# Nanobody substitutions at a helical site on CheX

A glutamate on one helix of the target holds its charge among hydrophobic side chains from the starting nanobody's CDR3 loop. The target is the chemotaxis protein CheX from an Omnitrophica bacterium. The structures and binding effects described here may be plausible, but all are computed and none is measured.

Target sequence: MKSAHINPFLTACTDVFMEATSNVLERKEVTTERIETLRFPVTVFLGIAGPLWGQVFYCFEKDTARRTAGKMMGLATPPAELDELSLSAVAELGNIMTGRAIHEFEKMDLQLILTPPSVLLGDRIEYFFSIPTVNIHFTCPFGDIVASVGLVDTQLPPEAPIVVSKKLD

Starting nanobody (VHH): EVQLVESGGGLVQPGGSLRLSCVGSGRSLSIYTVGWYRQAPGQEPEFLARIEPSGSTEYADSVKGRFTISRDLAKSTVYLQMDYLKPEDTAVYYCNAKMYFIAPEAWGQGTQVTVSS

In silico complex, binder last:
């Protein structure tokens, strides 16, 4: 995946987080690996389609998600629990970040669309996606957030065959 | 909570122009989808234009090419530039702000636009 495909997400995440929460989201590191396990208990998932297609995940610890949701909703104190409204707020954040990022691709004449966000709850969810992801590791006052972006050009052949190699236990 | 105040309405001749402003306070408008609507007496409200947090815009067919939505985030303001105004554009114009998955929407109190010779 090219750096031109990651930079929109770097900028969108940091800008949107500041706008939504009045807190700084700092990039700590960028790693590349295939995702096999969602290691955070709260994951916002979106699909991306068009000339580039793939997926993006935004991963949170529960406490980080709660505090982020509180700021999204304009609350003086964070919700005590990740209730339905709090989960909707975190999903909205992922939607805004992704929408902001893919809008930059329109400037490169790449028209992309995104799916509605979904929230996955659970520890160590096993997941298979044959495309390598770029994982942007962020930190903020509420904890760590990981944005995992896997995009491919639809006009290029896959680098390896897709193999369904994992079954639910 | 975001609060919205519209301004810039008034009386204008057919073929004239107006620029409406929607000023947001309490929260930055940058994370909201901000839209303009109008309602003439005895009619249902009509969607005109929206600008998303991404900067993407959408227009109703009835105003495409004549109206332009824009924003100045430093001033927490969204604008509706209205050109080539017609008598049928006479209405109360409202802005609203929402986040797609979080209710409730915020609405302004409206500003009157009257197009008359």
């Amino acid at each position: 995946m090219k750096s031109a495909h990651i930079n929109p997400f770097l900028t969108a995440c940091t800008d949107v987080f500041m706008e939504a929460t009045s807190n700084v989201l700092e990039r700590k590191e960028v790693t590349t690996e295939r995702i096999e396990t969602l290691r955070f208990p709260v994951t916002v998932f979106l699909g991306i389609a068009g000339p580039l297609w793939g997926q993006v995940f935004y991963c949170f610890e529960k406490d980080t998600a709660r505090r982020t949701a509180g700021k999204m909703m304009g609350l003086a104190t964070p919700p005590a629990e990740l209730d339905e409204l709090s989960l909707s707020a975190v999903a909205e954040l992922g939607n805004i970040m992704t929408g902001r990022a893919i809008h930059e691709f329109e400037k490169m004449d790449l028209q992309l669309i995104l799916t509605p966000p979904s929230v996955l709850l659970g520890d160590r969810i096993e997941y298979f996606f044959s495309i390598p992801t770029v994982n942007i590791h962020f930190t903020c006052p509420f904890g760590d957030i990981v944005a995992s972006v896997g995009l491919v050009d639809t006009q290029l052949p896959p680098e390896a065959p897709i193999v369904v190699s994992k079954k639910l236990d | 909570e975001v609060q919205l105040v519209e301004s810039g309405g008034g009386l204008v001749q057919p073929g004239g122009s107006l620029r409406l402003s929607c000023v947001g306070s309490g929260r930055s408008l940058s994370i909201y989808t901000v839209g303009w609507y109008r309602q003439a007496p005895g009619q249902e409200p009509e969607f005109l234009a929206r600008i998303e947090p991404s900067g993407s815009t959408e227009y109703a067919d009835s105003v495409k090419g004549r109206f332009t939505i824009s924003r100045d985030l430093a001033k927490s303001t969204v604008y509706l530039q209205m050109d080539y105004l017609k008598p049928e554009d006479t209405a109360v114009y409202y802005c609203n702000a929402k986040m797609y998955f979080i209710a409730p929407e915020a609405w302004g109190q409206g500003t009157q636009v009257t197009v008359s010779s």

Each mutant is compared with the parent, meaning the best design so far.

## Starting contacts of the three CDRs

Following Arg27→Thr and Ser54→Asn, the nanobody is predicted to bind less tightly. In the parent, Arg27 of CDR1 hydrogen-bonds to the backbone of target Ala20 and Met72, while Ser54 of CDR2 lies against target Gly99 and His103. Threonine probably lacks the reach for arginine's bonds, but the mutant has no reliable pose and either substitution could be responsible.

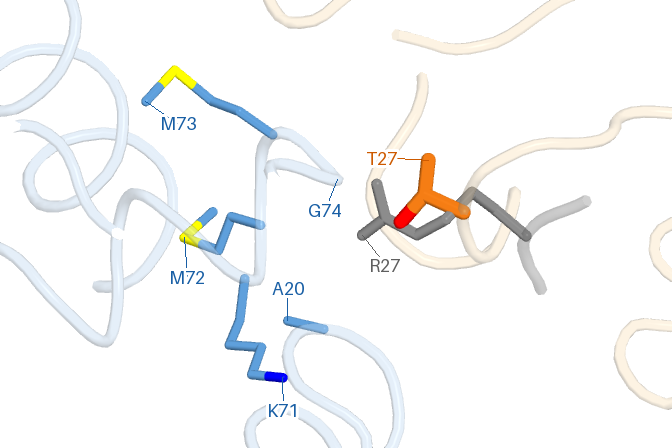
Arg27→Thr beside target Ala20, Lys71 and Met72, with the old side chain gray, the new one orange and target residues blue. Throughout, dashed lines are the polar contacts of just the one model drawn; some don't hold up in repeat predictions, and the text doesn't count them.

Against the parent, Arg27→Ser with Tyr100→His likely loses on binding. Tyr100 in CDR3 bonds to target Glu92 through its backbone, which histidine could also do. Suspicion therefore leans toward the lost arginine, although this complex cannot be modelled with confidence either.

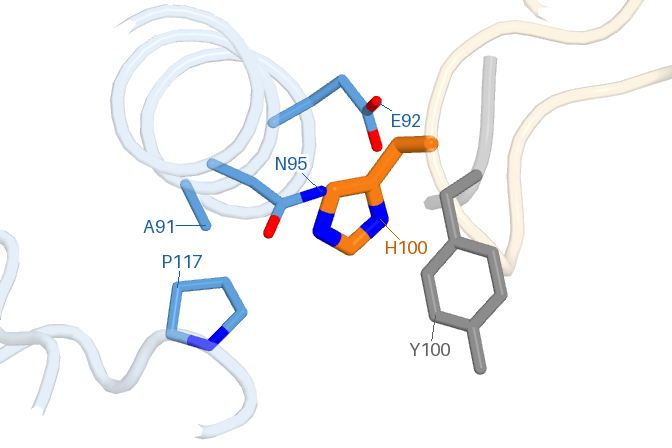
Tyr100→His laid onto the parent's pose, near target Glu92, Asn95 and Pro117.

The Phe101→Val mutant is predicted to be a far weaker binder than the parent. This CDR3 ring rests against target Ser88, Glu92, Asn95 and Pro117, and the residue's backbone bonds to Glu92. No dependable pose emerges, but a small, branched valine presumably cannot cover the same surface.

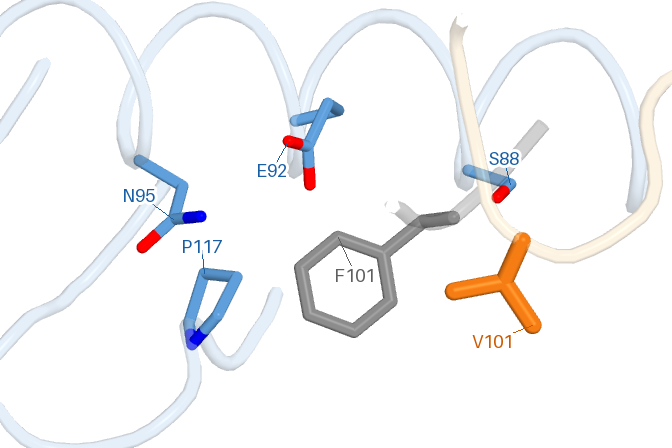
Phe101→Val among target Ser88, Glu92, Asn95 and Pro117.

## CDR1 beside target Glu19

With Ser28→His and Tyr32→Phe in CDR1, the nanobody is expected to bind more tightly. Ser28 only grazes target Glu19, whereas the larger histidine settles against it. Position 32 has no lasting target contact with either ring. Elsewhere, binder Met99 gains contact with target Met72, and binder Arg27 loses its bond to target Ala20. The added packing may explain the gain, though neither substitution is tested alone. This mutant becomes the parent.

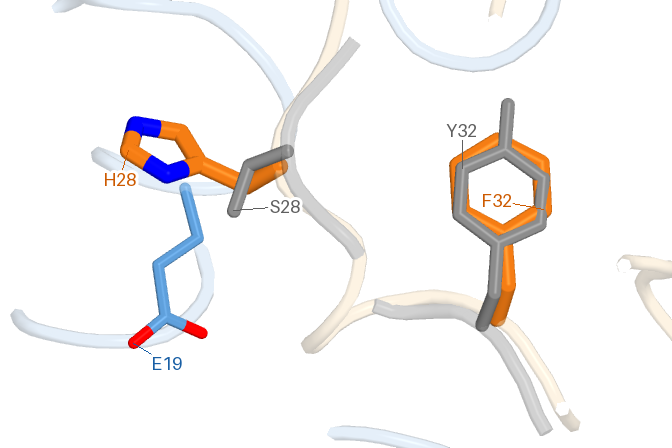
Ser28→His and Tyr32→Phe, shown with target Glu19.

## The methionine patch and neighbouring helices

Ser54→Asp with Ile102→Gln likely loses heavily on predicted binding. Binder Ser54 sits against target Gly99, and Ile102 in CDR3 nestles among target Met72, Met73, Ala89 and Glu92. A polar amide in that largely greasy patch could be costly, as could a new charge in CDR2. Without a trustworthy pose, both explanations stay open.

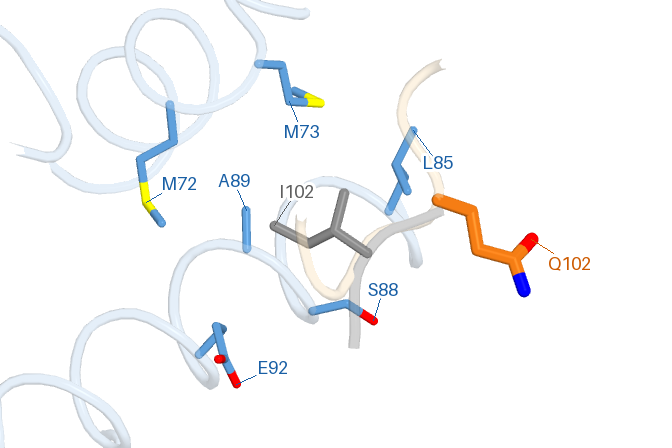
Ile102→Gln among target Met72, Met73, Ala89 and Glu92.

Versus the parent, the mutant with Arg27→Gly and Ser54→Thr is computed to be much the weaker binder. In this parent, Arg27 bonds to the backbone of target Lys71 and Met72. Glycine has no side chain to do so, and threonine adds a branch beside target Gly99. The mutant's placement is uncertain, but removing the arginine again accompanies a loss.

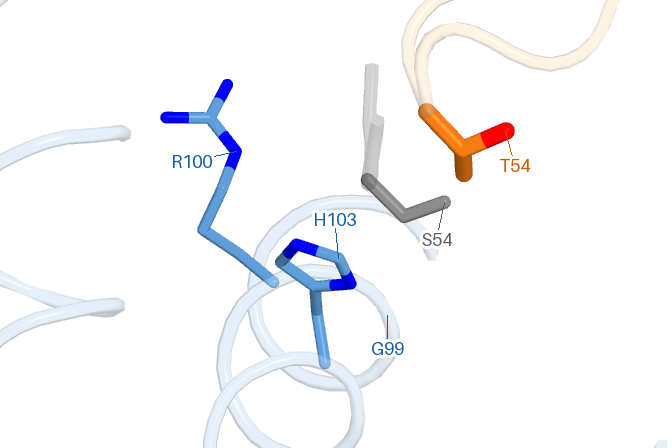
Ser54→Thr near target Gly99, Arg100 and His103.

Following Ile31→Asp and Phe101→Asn, the nanobody is predicted to bind far less tightly. Ile31 in CDR1 leans on target Glu19 and Ala20, so aspartate would put one negative charge beside another. Asparagine also removes the ring lying across target Ser88, Glu92, Asn95 and Pro117. The model settles on no clear pose, and the two effects cannot be separated.

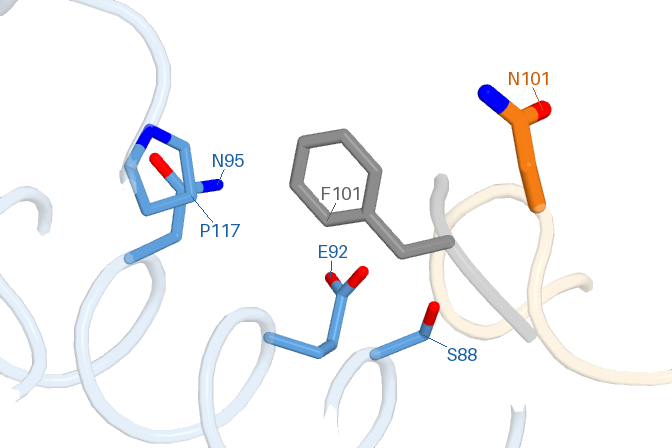
Phe101→Asn laid onto the parent's pose, with target Ser88, Glu92, Asn95 and Pro117.

## CDR3 beside target Glu92

Against the parent, Tyr100→Lys likely wins on modelled binding. Tyrosine's backbone bond to target Glu92 gives way to a glancing contact from lysine. Binder Met99 also loses its contact with Glu92, and binder Phe101 loses both its bond to Glu92 and its contact with target Pro117. These contacts do not explain the gain, though a positive charge near the glutamate may help at longer range. Lys100 is carried forward.

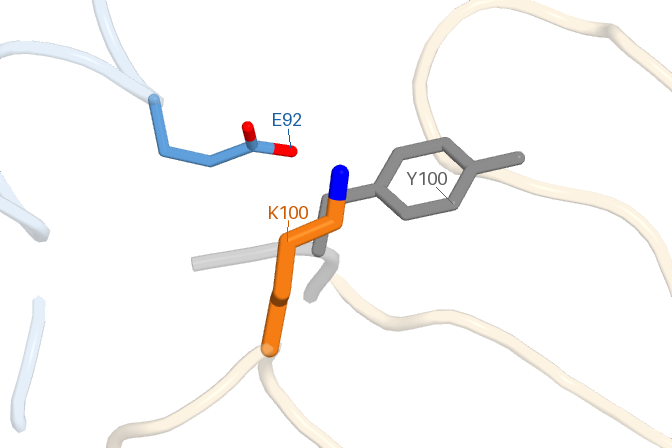
Tyr100→Lys beside target Glu92.

## CDR2 near target Ile96, and the CDR1 hydrogen bonds

The Ser54→Ala mutant is predicted to be about as good a binder as the parent. By now Ser54 has no persistent target contact, and alanine only brushes target Asn95 and Gly99, while binder Lys100 comes to rest on target Glu92. The hydroxyl appears dispensable here. The parent stays unchanged.

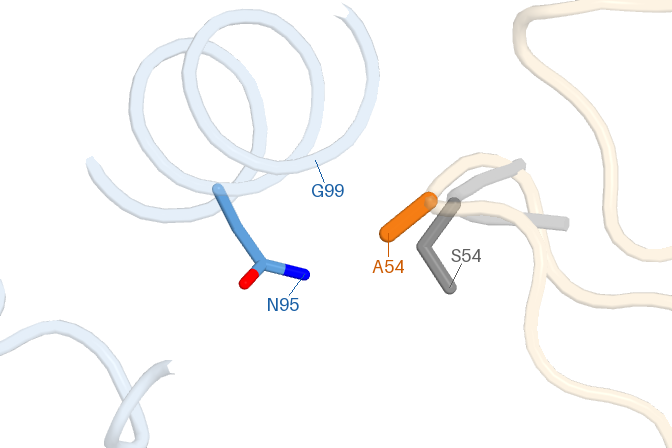
Ser54→Ala near target Asn95 and Gly99.

After Arg27→Gln and Pro53→Gly, the nanobody is expected to bind less tightly. Glutamine keeps the bond to the backbone of target Met72 but drops the one to Lys71. In CDR2, glycine only skims target Ile96, which proline presses against, and binder Ile31 loses contact with target Glu19. Either loop could account for the loss on this evidence.

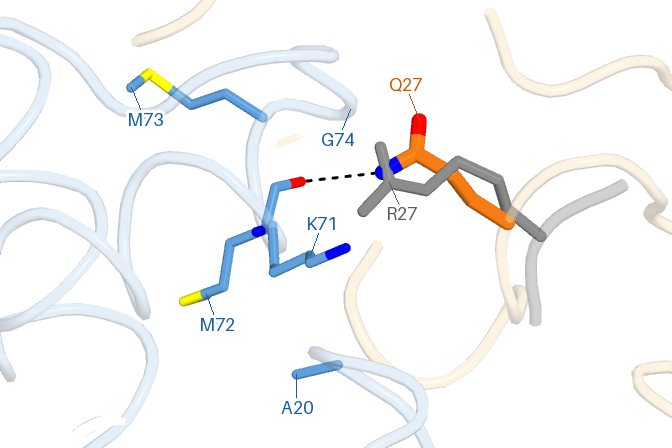
Arg27→Gln beside target Ala20, Lys71 and Met72.

Ser30→Ala with Pro53→Ile likely loses by a wide margin on computed binding. Ser30 in CDR1 hydrogen-bonds to target Glu19 and Arg100, and alanine lacks the hydroxyl for this. Isoleucine may also crowd target Ile96 or reshape CDR2. No reliable pose is available to distinguish these possibilities.

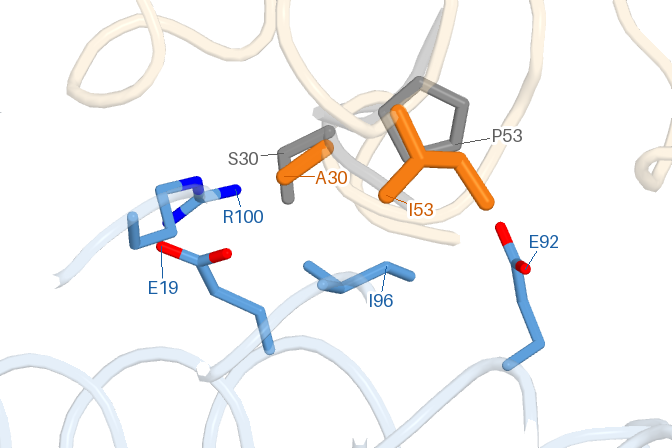
Pro53→Ile and Ser30→Ala laid onto the parent's pose, with target Glu19, Ile96 and Arg100.

Versus the parent, Pro53→Gly alone is predicted to give a roughly equal binder. Contact with target Ile96 thins, perhaps offset as binder Ser54 meets target Asn95 and binder Lys100 forms a salt bridge with target Glu92. The mutant is not kept, but it points to Arg27→Gln as the costly half of the earlier pair.

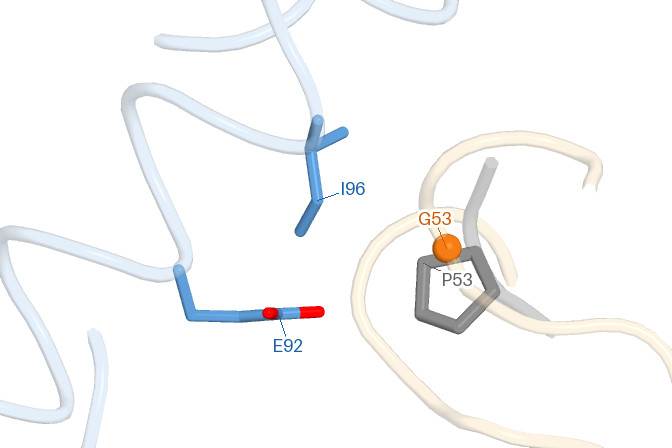
Pro53→Gly near target Glu92 and Ile96.

Following Pro53→Gly and Ser54→Ala together, the nanobody is predicted to bind more tightly. Glycine again makes only light contact with target Ile96, but Ala54 now sits against target Asn95, and binder Arg27 regains its bond to target Ala20. Each substitution alone is about neutral, so the gain appears to need both. Glycine may free the loop to seat the neighbouring methyl group. The double mutant becomes the parent.

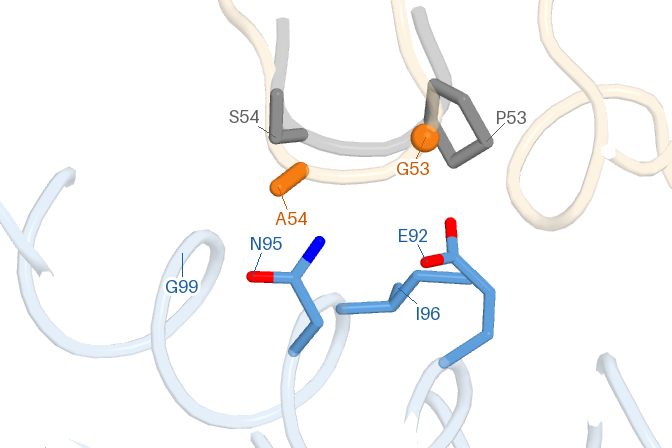
Pro53→Gly and Ser54→Ala near target Asn95, Ile96 and Gly99.

## Hydrophobic side chains of CDR3 and CDR1

Against this parent, Ile102→Gln with Ala103→Ile likely ties on predicted binding. Binder Ile102 now lies only against target Met73, and glutamine keeps that contact. Position 103 in CDR3 has no stable target contact before or after. The earlier loss involving Gln102 may thus reflect its partner Asp54, or the more enclosed setting of position 102 in that parent. Neither substitution is kept.

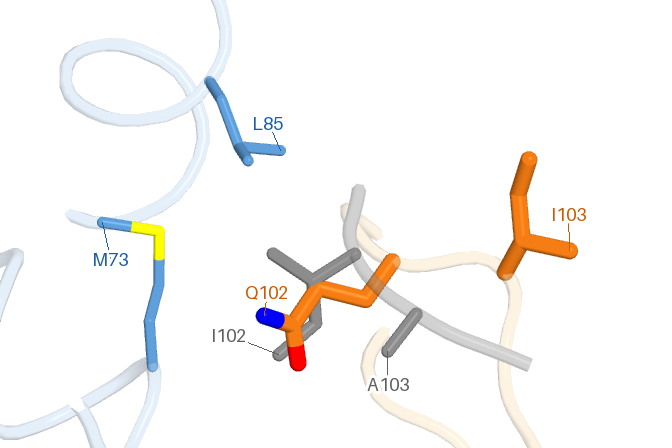
Ile102→Gln and Ala103→Ile, shown with target Met73 and Leu85.

The mutant with Ile31→Leu and Ile102→Thr is modelled as a far weaker binder than the parent. Binder Ile31 touches target Glu19, Ala20 and Ile96, whereas leucine retains only Ala20. The shorter Thr102 scarcely reaches target Met73. Both sites lose packing and either may drive the result, but position 31 illustrates how side chains of equal size can fit differently.

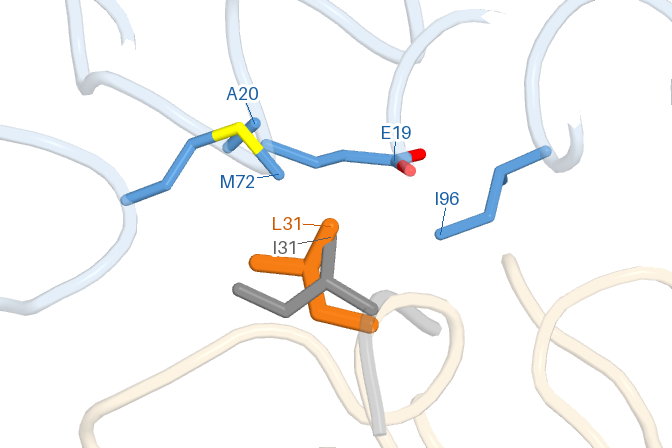
Ile31→Leu among target Glu19, Ala20, Met72 and Ile96.

With Phe101→Asn alone, the nanobody is expected to bind about as tightly as the parent. The ring's contacts with target Ser88 and Glu92 give way to a faint touch on target Leu85, and binder Arg27 loses its bond to target Ala20. Binder Ile102 may compensate by spreading onto target Met72, Ser88 and Ala89. The ring also covers less of the target here than in the starting design, which may be why valine is costly there while asparagine is tolerated here. The parent is retained.

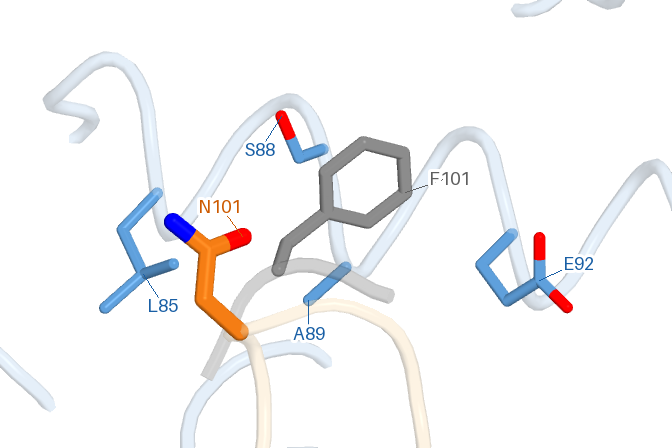
Phe101→Asn near target Leu85, Ser88, Ala89 and Glu92.

## The whole interface

The best design carries Ser28→His, Tyr32→Phe, Pro53→Gly, Ser54→Ala and Tyr100→Lys. It is predicted to bind far better than the starting nanobody, and its interface is modelled with moderate confidence.

Final sequence: EVQLVESGGGLVQPGGSLRLSCVGSGRHLSIFTVGWYRQAPGQEPEFLARIEGAGSTEYADSVKGRFTISRDLAKSTVYLQMDYLKPEDTAVYYCNAKMKFIAPEAWGQGTQVTVSS

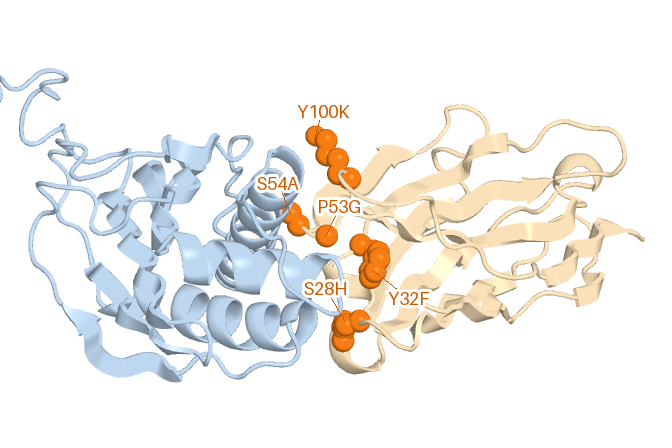
The final complex, with the target pale blue, the binder pale orange and side chains that differ from the start as orange spheres.

In CDR1, the predictions favor a long hydrogen-bond donor, Arg27, reaching the backbone of target Ala20, Lys71 and Met72. They also favor the His28 ring and Ser30 hydroxyl at target Glu19, and a branched Ile31 between target Glu19, Ala20 and Ile96, although all the CDR1 evidence comes from paired substitutions. In CDR2 they favor small residues, Gly53 and Ala54 together, beside target Asn95 and Ile96.

In CDR3, the predictions favor a positive Lys100 near target Glu92, with Met99 and a side chain of sufficient length at 102 covering the target's Met72 and Met73. Phenylalanine is the safer choice at 101, though its importance seems to depend on the parent. On the binder, they argue against shortening Arg27, placing valine at 101 and, less certainly, adding acidic residues at 31 or 54, removing the hydroxyl at 30 or adding bulk at 53.